# An antibody Fv against a Streptomyces SMI1/KNR4 family protein

A loop glutamine, flanked by an arginine and an aspartate, stood out in this site on a Streptomyces SMI1/KNR4 family protein. The starting antibody Fv met it with an aromatic ring and hydrogen bonds.

Target: MSNDVIAAWDRIESRMRLHPPAYPVPPGASDELIAEVEAEFGFLLPADLRTLWRRCGGPVGPLTPEGEVLLGVRQTLDTYHLLKHPGAWETKWIPFTADEPDDPFSGTFIDAVTGLIGSWNRQDFSQLYDVDSTLTGYLTEVADELR

Starting Fv: VH: DVQLQESGPSLVKPSQTLSLTCSVTGDSLPYSFYSWIRKFPGNRLEYMGFVEYNDKTYYNPSLKSRISITRDTSKNQYYLDLNSVTTEDTATYYCANDGLAYWGQGTLVTVSA VL: DIVLTQSPATLSVTPGNSVSLSCRASQSVRIYLHWYQQKSHESPRLLIKYAKTLLSGIPSRFSGSGSGTDFTLSINSVETEDFGMYFCQQDKKKNLTFGGGTKLEIK

The predicted pose of the binder on its target:
Amino acid sequence: MSNDVIAAWDRIESRMRLHPPAYPVPPGASDELIAEVEAEFGFLLPADLRTLWRRCGGPVGPLTPEGEVLLGVRQTLDTYHLLKHPGAWETKWIPFTADEPDDPFSGTFIDAVTGLIGSWNRQDFSQLYDVDSTLTGYLTEVADELR
Amino acid sequence: DVQLQESGPSLVKPSQTLSLTCSVTGDSLPYSFYSWIRKFPGNRLEYMGFVEYNDKTYYNPSLKSRISITRDTSKNQYYLDLNSVTTEDTATYYCANDGLAYWGQGTLVTVSA
Amino acid sequence: DIVLTQSPATLSVTPGNSVSLSCRASQSVRIYLHWYQQKSHESPRLLIKYAKTLLSGIPSRFSGSGSGTDFTLSINSVETEDFGMYFCQQDKKKNLTFGGGTKLEIK
Repeated sequence: MSNDVIAAWDRIESRMRLHPPAYPVPPGASDELIAEVEAEFGFLLPADLRTLWRRCGGPVGPLTPEGEVLLGVRQTLDTYHLLKHPGAWETKWIPFTADEPDDPFSGTFIDAVTGLIGSWNRQDFSQLYDVDSTLTGYLTEVADELR
Repeated sequence: DVQLQESGPSLVKPSQTLSLTCSVTGDSLPYSFYSWIRKFPGNRLEYMGFVEYNDKTYYNPSLKSRISITRDTSKNQYYLDLNSVTTEDTATYYCANDGLAYWGQGTLVTVSA
Repeated sequence: DIVLTQSPATLSVTPGNSVSLSCRASQSVRIYLHWYQQKSHESPRLLIKYAKTLLSGIPSRFSGSGSGTDFTLSINSVETEDFGMYFCQQDKKKNLTFGGGTKLEIK
């Protein structure tokens, strides 16, 4: 399970070390930082996302030349607060990428209940798009695009 | 259902400011976003920009020095001002809601001397 | 800016036949590609969001496919009310762009 996330990430990281992106690969986040942010959310975050953060604390990317930036642990919390609106954003949708980490407009989220990935666009909260992929599936697709 | 209607002048002289109003009726959330889009002769569509609920705006870089999008929430109205127009600004102007899901009927603005 | 190139510019079809309309992006827009129909003297009508999600009330003969840079709108068994302009649009970035359109006309 968690090894699948790490395996997919290692493929991406290898390419980014050869061709550094605008946000280069950072160290993994500490368990203490992840726990602090999880406490601020007030619910258990997806295990695959926590596994990814221990490997790479973000921000990092864009993950592909035209892709999105993987948000840092605190940037995920900041972006969650930006996106959370009554009636528009589900409480357990966790944004983990954005087009621009400092001024997010579009990105992906993971549903903490199902573990499935969705897409969001700040201009259109009424028509969020769900995909039938996990975090591992998402990262595998990114790694395949990079080859 | 939300309904949008553009209003304003149909003829504007070069160098003047084009000013349009989008009036919104029906259900509208306080967090709705409104955009302006124009369609040139020859069927080319151009996204002009949006205004957010907190008055933050985005403008197409090609228009950035000339465009202003504002709102009056008490009237449920959204405004487009385009300064220093030329004949190349002749187009049908539309407003649209979140995700460009609903568009107004459009208003043709001709820029002519 | 992300350039969306639609082809063909004009597509003539006999009602009852099926067609495919192409939209190609100058860089990947992943799934952030949407399709609109515009008939004469009407406003654009949103058909498909996120490449393949058909909006409520749009006939099932419409479908979308693709991701990244190559996208297709398909119409199975074209009906007379389907004639008009079709546009693709991307919103991966704040500077939203539209394709140049495909005119679907009766043969």

All structures were computed, and each effect on binding was a judgement drawn from the modelled interface rather than a measurement. HC and LC mark the binder's heavy and light chains, numbered sequentially along each, and residues without either label are the target's. Each mutant was compared with the parent sequence, meaning the best design up to that point.

## The light chain beside Glu66 and Glu68

With LC arginine 30 to glycine, predicted affinity rose sharply. This CDR-L1 arginine had formed a salt bridge with Glu68, whereas glycine only grazed Glu66. However, LC Lys92 took over the bridge and settled against Glu66, and LC Ser28 reached Pro65. Glycine may have given the loops room or flexibility to fit better. The replacement was carried forward.

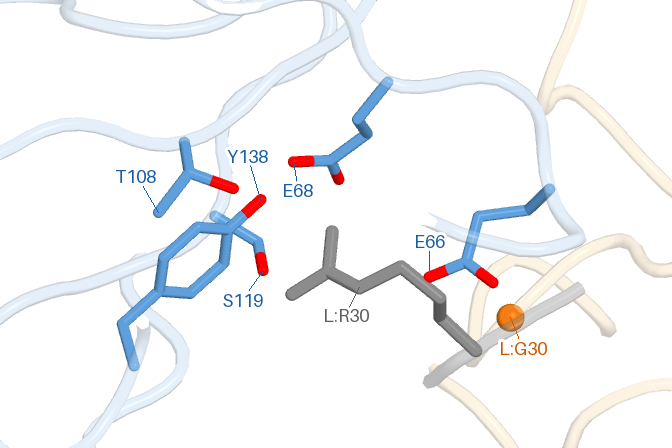
LC arginine 30 (gray) to glycine (orange), with target residues including Glu66 and Glu68 in blue. In every panel, a dashed line is a polar contact in that particular model; the text follows the consensus of the predictions, so the two can differ.

LC lysine 92 to threonine, in CDR-L3, was predicted to bind far more weakly. Besides engaging both glutamates, the lysine had hydrogen bonded to Ser106. The mutant could not be placed reliably, but a short, neutral side chain presumably could not stand in for that long, positive one.

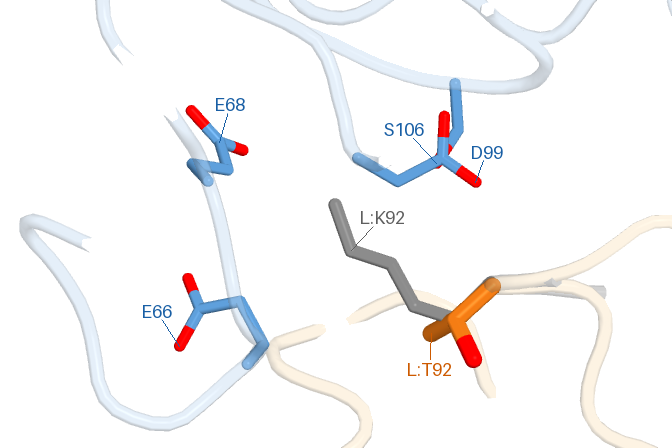
LC lysine 92 to threonine, overlaid on the parent pose near Glu66, Glu68 and Ser106.

Combining HC phenylalanine 33 to leucine with LC lysine 92 to glutamate made predicted affinity fall steeply, leaving no trustworthy pose. The CDR-H1 ring had rested on Arg122 and Gln123. Repulsion between the new glutamate and Glu66 or Glu68 was plausible, though losing the ring could also have contributed.

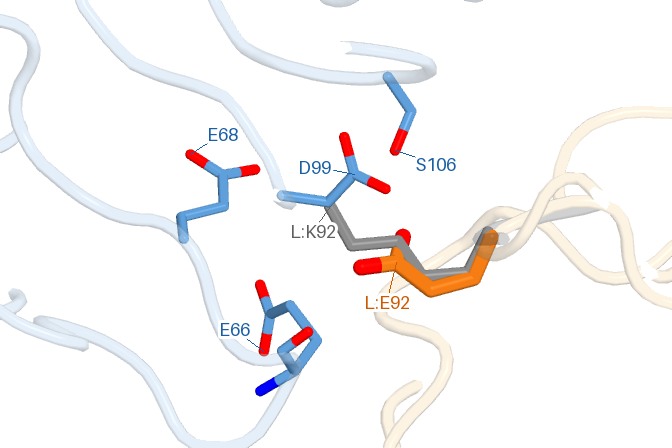
LC lysine 92 to glutamate, overlaid on the parent pose near Glu66, Glu68 and Asp99.

Predicted affinity decreased with LC glycine 30 to proline. Proline made no lasting contact, and LC Ser28 lost Pro65 and Glu66, although LC Gln27 and LC Lys92 found new contacts with Glu66. Since proline restricts the backbone, this fitted the idea that the loop needed freedom here.

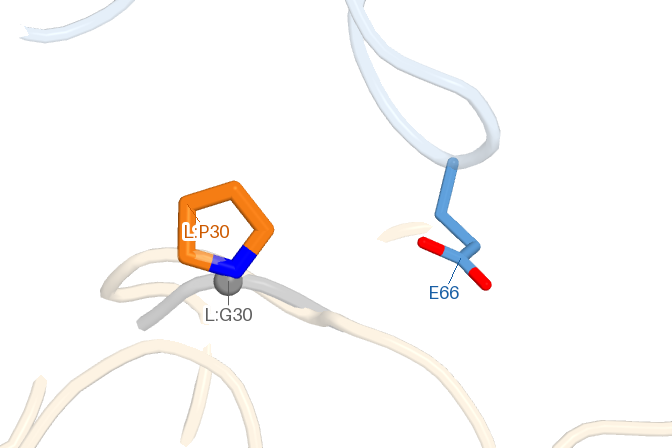
LC glycine 30 to proline, beside Glu66.

## Around the Arg122–Asp124 loop

HC glutamate 52 to threonine, in CDR-H2, lowered predicted affinity. The salt bridge to Arg122 disappeared, and threonine found no steady partner. HC Lys56 also stopped sitting close to the like-charged Arg122, but that relief apparently did not cover the loss.

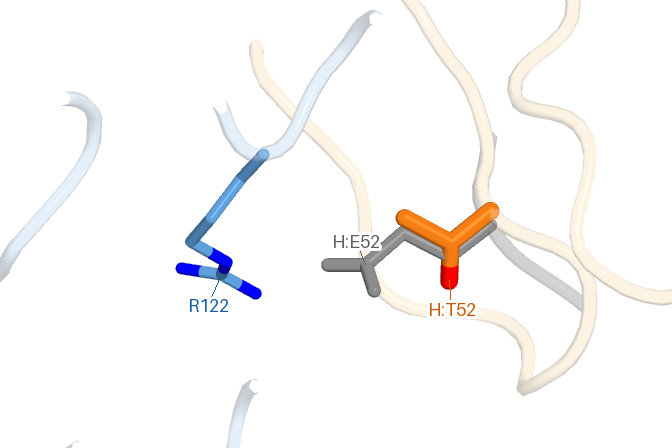
HC glutamate 52 to threonine, beside Arg122.

The mutant pairing HC tyrosine 31 to phenylalanine with LC aspartate 91 to serine was predicted to bind more tightly. Phenylalanine lay against His85 and Pro86 as tyrosine had. Serine kept the backbone hydrogen bond to Asn121, added another bond to it and contacted Gln123. Nearby, HC Gly99 gained a hydrogen bond to Gln123, and LC Tyr50 closed onto Asn121 and Asp124. The contacts suggested that a small, neutral residue fitted this loop better, but neither replacement was tested alone. Both entered the parent sequence.

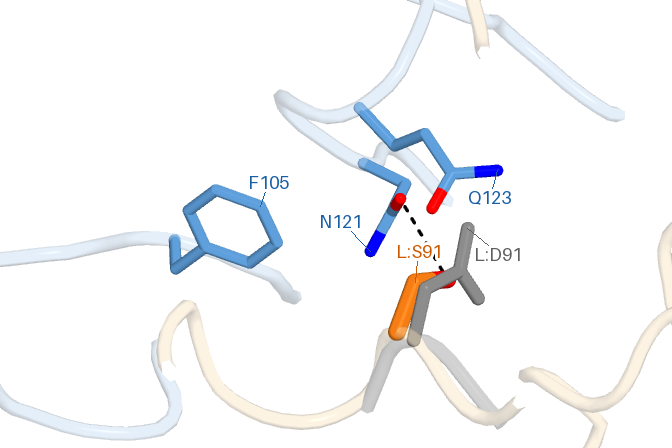
LC aspartate 91 to serine, with Phe105, Asn121 and Gln123.

HC aspartate 98 to glutamine, in CDR-H3, left predicted affinity about level and was not kept. Aspartate had only brushed Asp124, while glutamine bonded to the Arg122 backbone and lay against Gln123 and Phe125. LC Tyr32 also reached Ser119, but LC Tyr50 lost its hydrogen bond to Asp124, perhaps offsetting the gains.

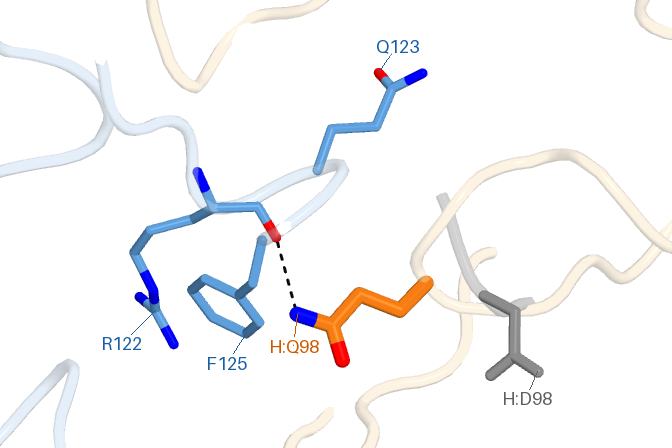
HC aspartate 98 to glutamine near Arg122, Gln123 and Phe125, with the parent overlaid on the new pose.

## The strands around Asn121 and Leu128

Predicted affinity fell when HC phenylalanine 50 to proline accompanied LC tyrosine 50 to lysine. The HC ring's faint contact with Phe105 vanished, though HC Tyr58 picked up that residue. In CDR-L2, tyrosine had covered Asn121, Asp124 and Leu128, while lysine offered just a hydrogen bond to the Ser126 backbone. LC Tyr32 also lost Ser106 and Gly107. Either lost aromatic packing or backbone strain from proline could have been responsible.

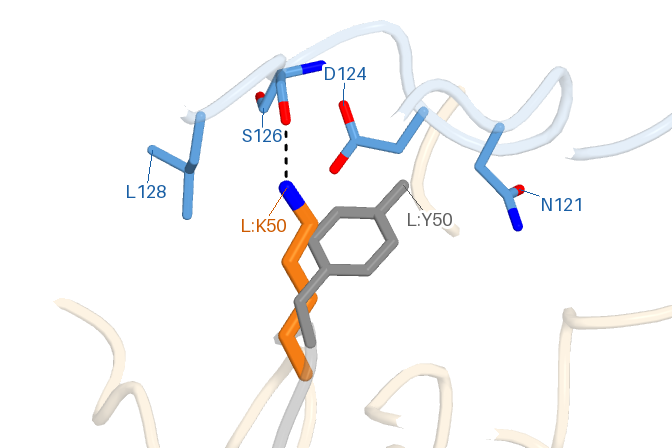
LC tyrosine 50 to lysine, with Asn121, Asp124, Ser126 and Leu128.

LC serine 28 to aspartate plus LC tyrosine 50 to aspartate was predicted to bind more weakly. LC Asp28 still touched Pro65 and Glu66 but put a negative charge beside that glutamate. LC Asp50 gave up the tyrosine's contacts and merely skimmed Gln127. Both were plausible costs, and this mutant could not separate them.

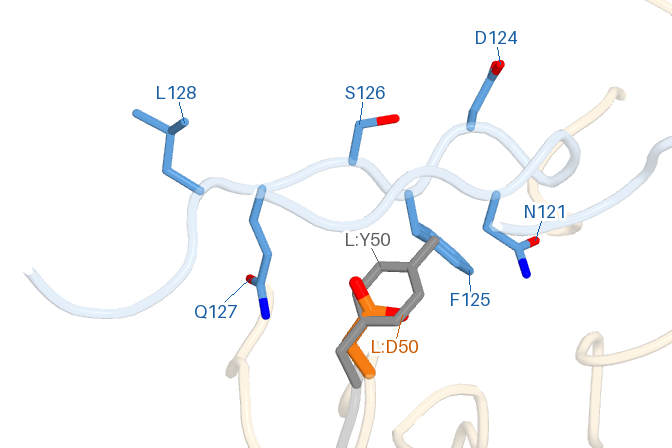
LC tyrosine 50 to aspartate, near Asn121, Asp124, Gln127 and Leu128.

LC tyrosine 32 to arginine caused a large decrease in predicted affinity. Arginine preserved this CDR-L1 position's contact with Ser106 and its hydrogen bonds to the Gly107 and Trp120 backbones, but not its packing against Asn121. LC Tyr50 and LC Ser91 also lost contacts with Asn121, and the bridge from LC Lys49 to Asp124 broke. The flat ring probably helped organize its neighbours in a way a flexible chain could not.

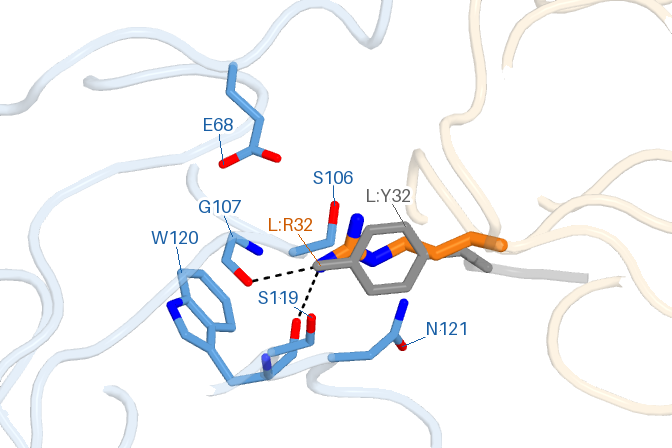
LC tyrosine 32 to arginine, with Ser106, Gly107, Trp120 and Asn121.

## The His85–Pro86 patch and other loop contacts

Together, HC phenylalanine 31 to isoleucine and LC serine 28 to arginine left predicted affinity essentially unchanged. Isoleucine let go of His85 and Pro86, arginine added a salt bridge to Glu66, and LC Lys92 lost a hydrogen bond to Ser106. Gains and losses may have cancelled, and neither replacement was retained.

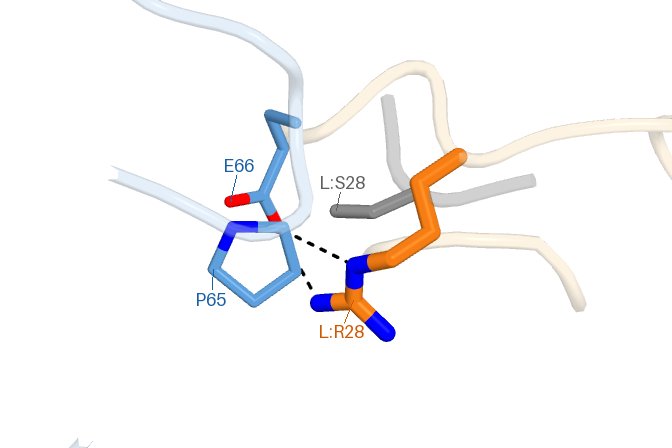
LC serine 28 to arginine, beside Pro65 and Glu66.

With HC phenylalanine 31 to isoleucine and HC glycine 99 to tyrosine, predicted affinity decreased. Isoleucine scarcely reached Pro86. Tyrosine kept the backbone hydrogen bonds to Gln123 and added packing against Gln123 and Asp124. The missing HC Phe31 ring was a reasonable suspect, though a cost from the bulkier CDR-H3 could not be excluded.

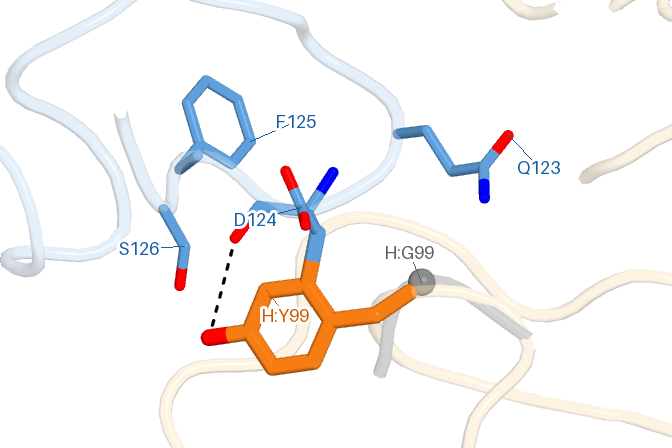
HC glycine 99 to tyrosine, near Gln123 and Asp124.

## CDR-L3 along Asp99 to Phe105

LC lysine 93 to arginine made little difference to predicted affinity, and the parent sequence stayed as it was. Glancing contacts with Asp99 and Phe105 gave way to a salt bridge with Glu100. The contacts did not explain why that brought no benefit.

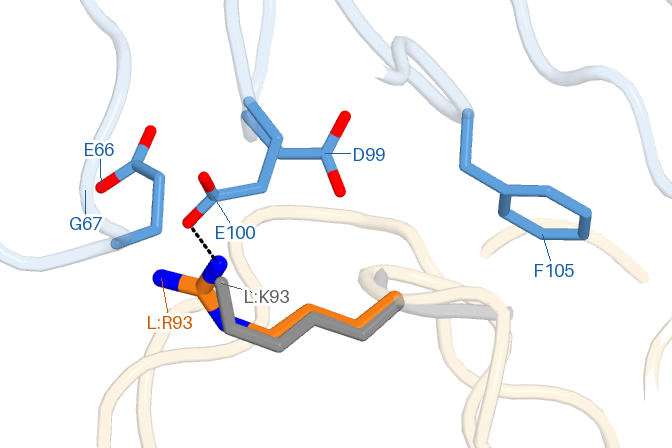
LC lysine 93 to arginine, near Asp99, Glu100 and Phe105.

LC glycine 30 to aspartate with LC lysine 93 to glutamine was predicted to bind much more weakly. Both original residues had touched the target only lightly, and the mutant had no dependable pose. Adding a negative charge near Glu66 while removing a positive one near Asp99 may have spoiled the charge match, and losing glycine may have stiffened CDR-L1.

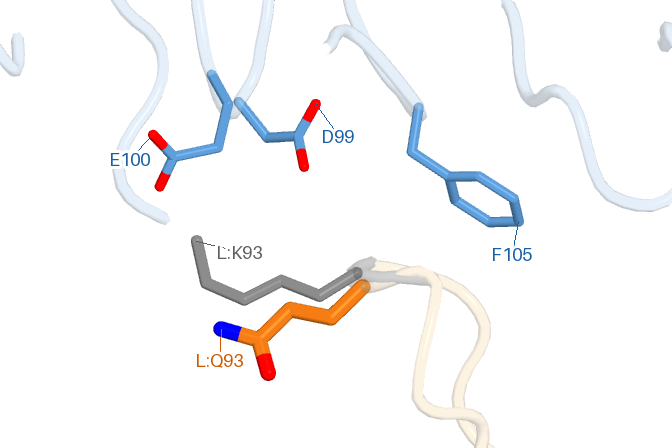
LC lysine 93 to glutamine, overlaid on the parent pose near Asp99, Glu100 and Phe105.

For LC lysine 94 to methionine, predicted affinity fell sharply. Methionine still lay against Phe105, and LC Ile31 gained contact with Leu128, but the salt bridge to Asp103 was gone. Because methionine is similar in size to lysine but uncharged, this pointed to the charge as the important feature.

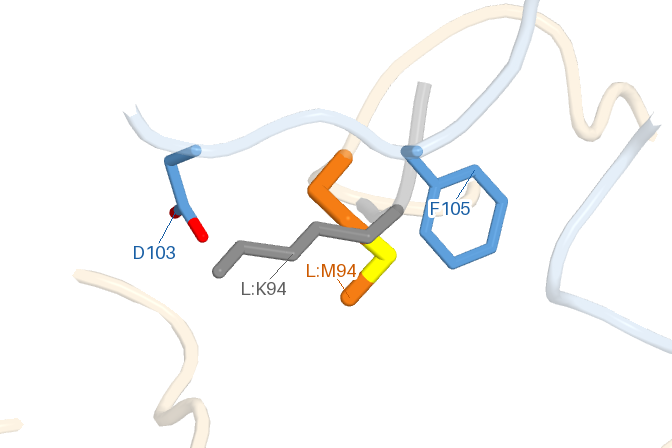
LC lysine 94 to methionine, with Asp103 and Phe105.

## The interface as a whole

The best design carried LC arginine 30 to glycine, HC tyrosine 31 to phenylalanine and LC aspartate 91 to serine. It was predicted to bind far more tightly than the starting Fv, and its interface was modelled with confidence.

Final Fv: VH: DVQLQESGPSLVKPSQTLSLTCSVTGDSLPFSFYSWIRKFPGNRLEYMGFVEYNDKTYYNPSLKSRISITRDTSKNQYYLDLNSVTTEDTATYYCANDGLAYWGQGTLVTVSA VL: DIVLTQSPATLSVTPGNSVSLSCRASQSVGIYLHWYQQKSHESPRLLIKYAKTLLSGIPSRFSGSGSGTDFTLSINSVETEDFGMYFCQQSKKKNLTFGGGTKLEIK

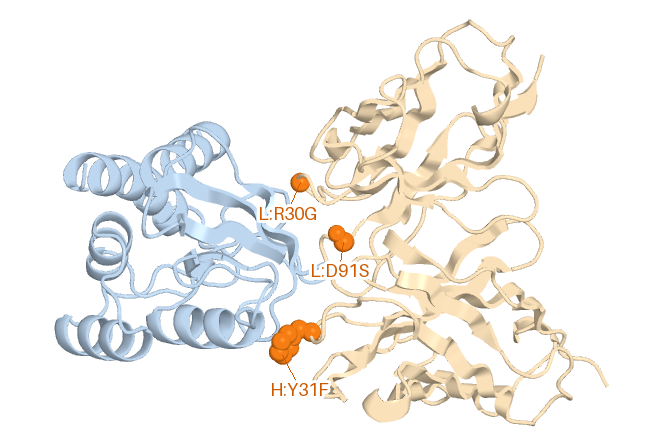
The final complex, with the target pale blue, the binder pale orange and side chains that differ from the start as orange spheres.

The predictions favored lysines at LC 92 and LC 94, facing Glu68 and Asp103, and glutamate at HC 52, facing Arg122. They also favored tyrosine at LC 32, against Ser106 and Asn121, and glycine at LC 30, even over a salt-bridging arginine. With less certainty, because the evidence came from paired replacements, they favored a small polar residue at LC 91 and aromatic rings at LC 50, HC 31 and HC 33.

The changes to avoid, by the same predictions, were neutralizing those three charged anchors, replacing the LC Tyr32 ring, putting proline at LC 30 and, probably, adding acidic residues near Glu66 and Glu68. Extra contacts alone, as at HC 98 and LC 93, were not enough to raise predicted affinity.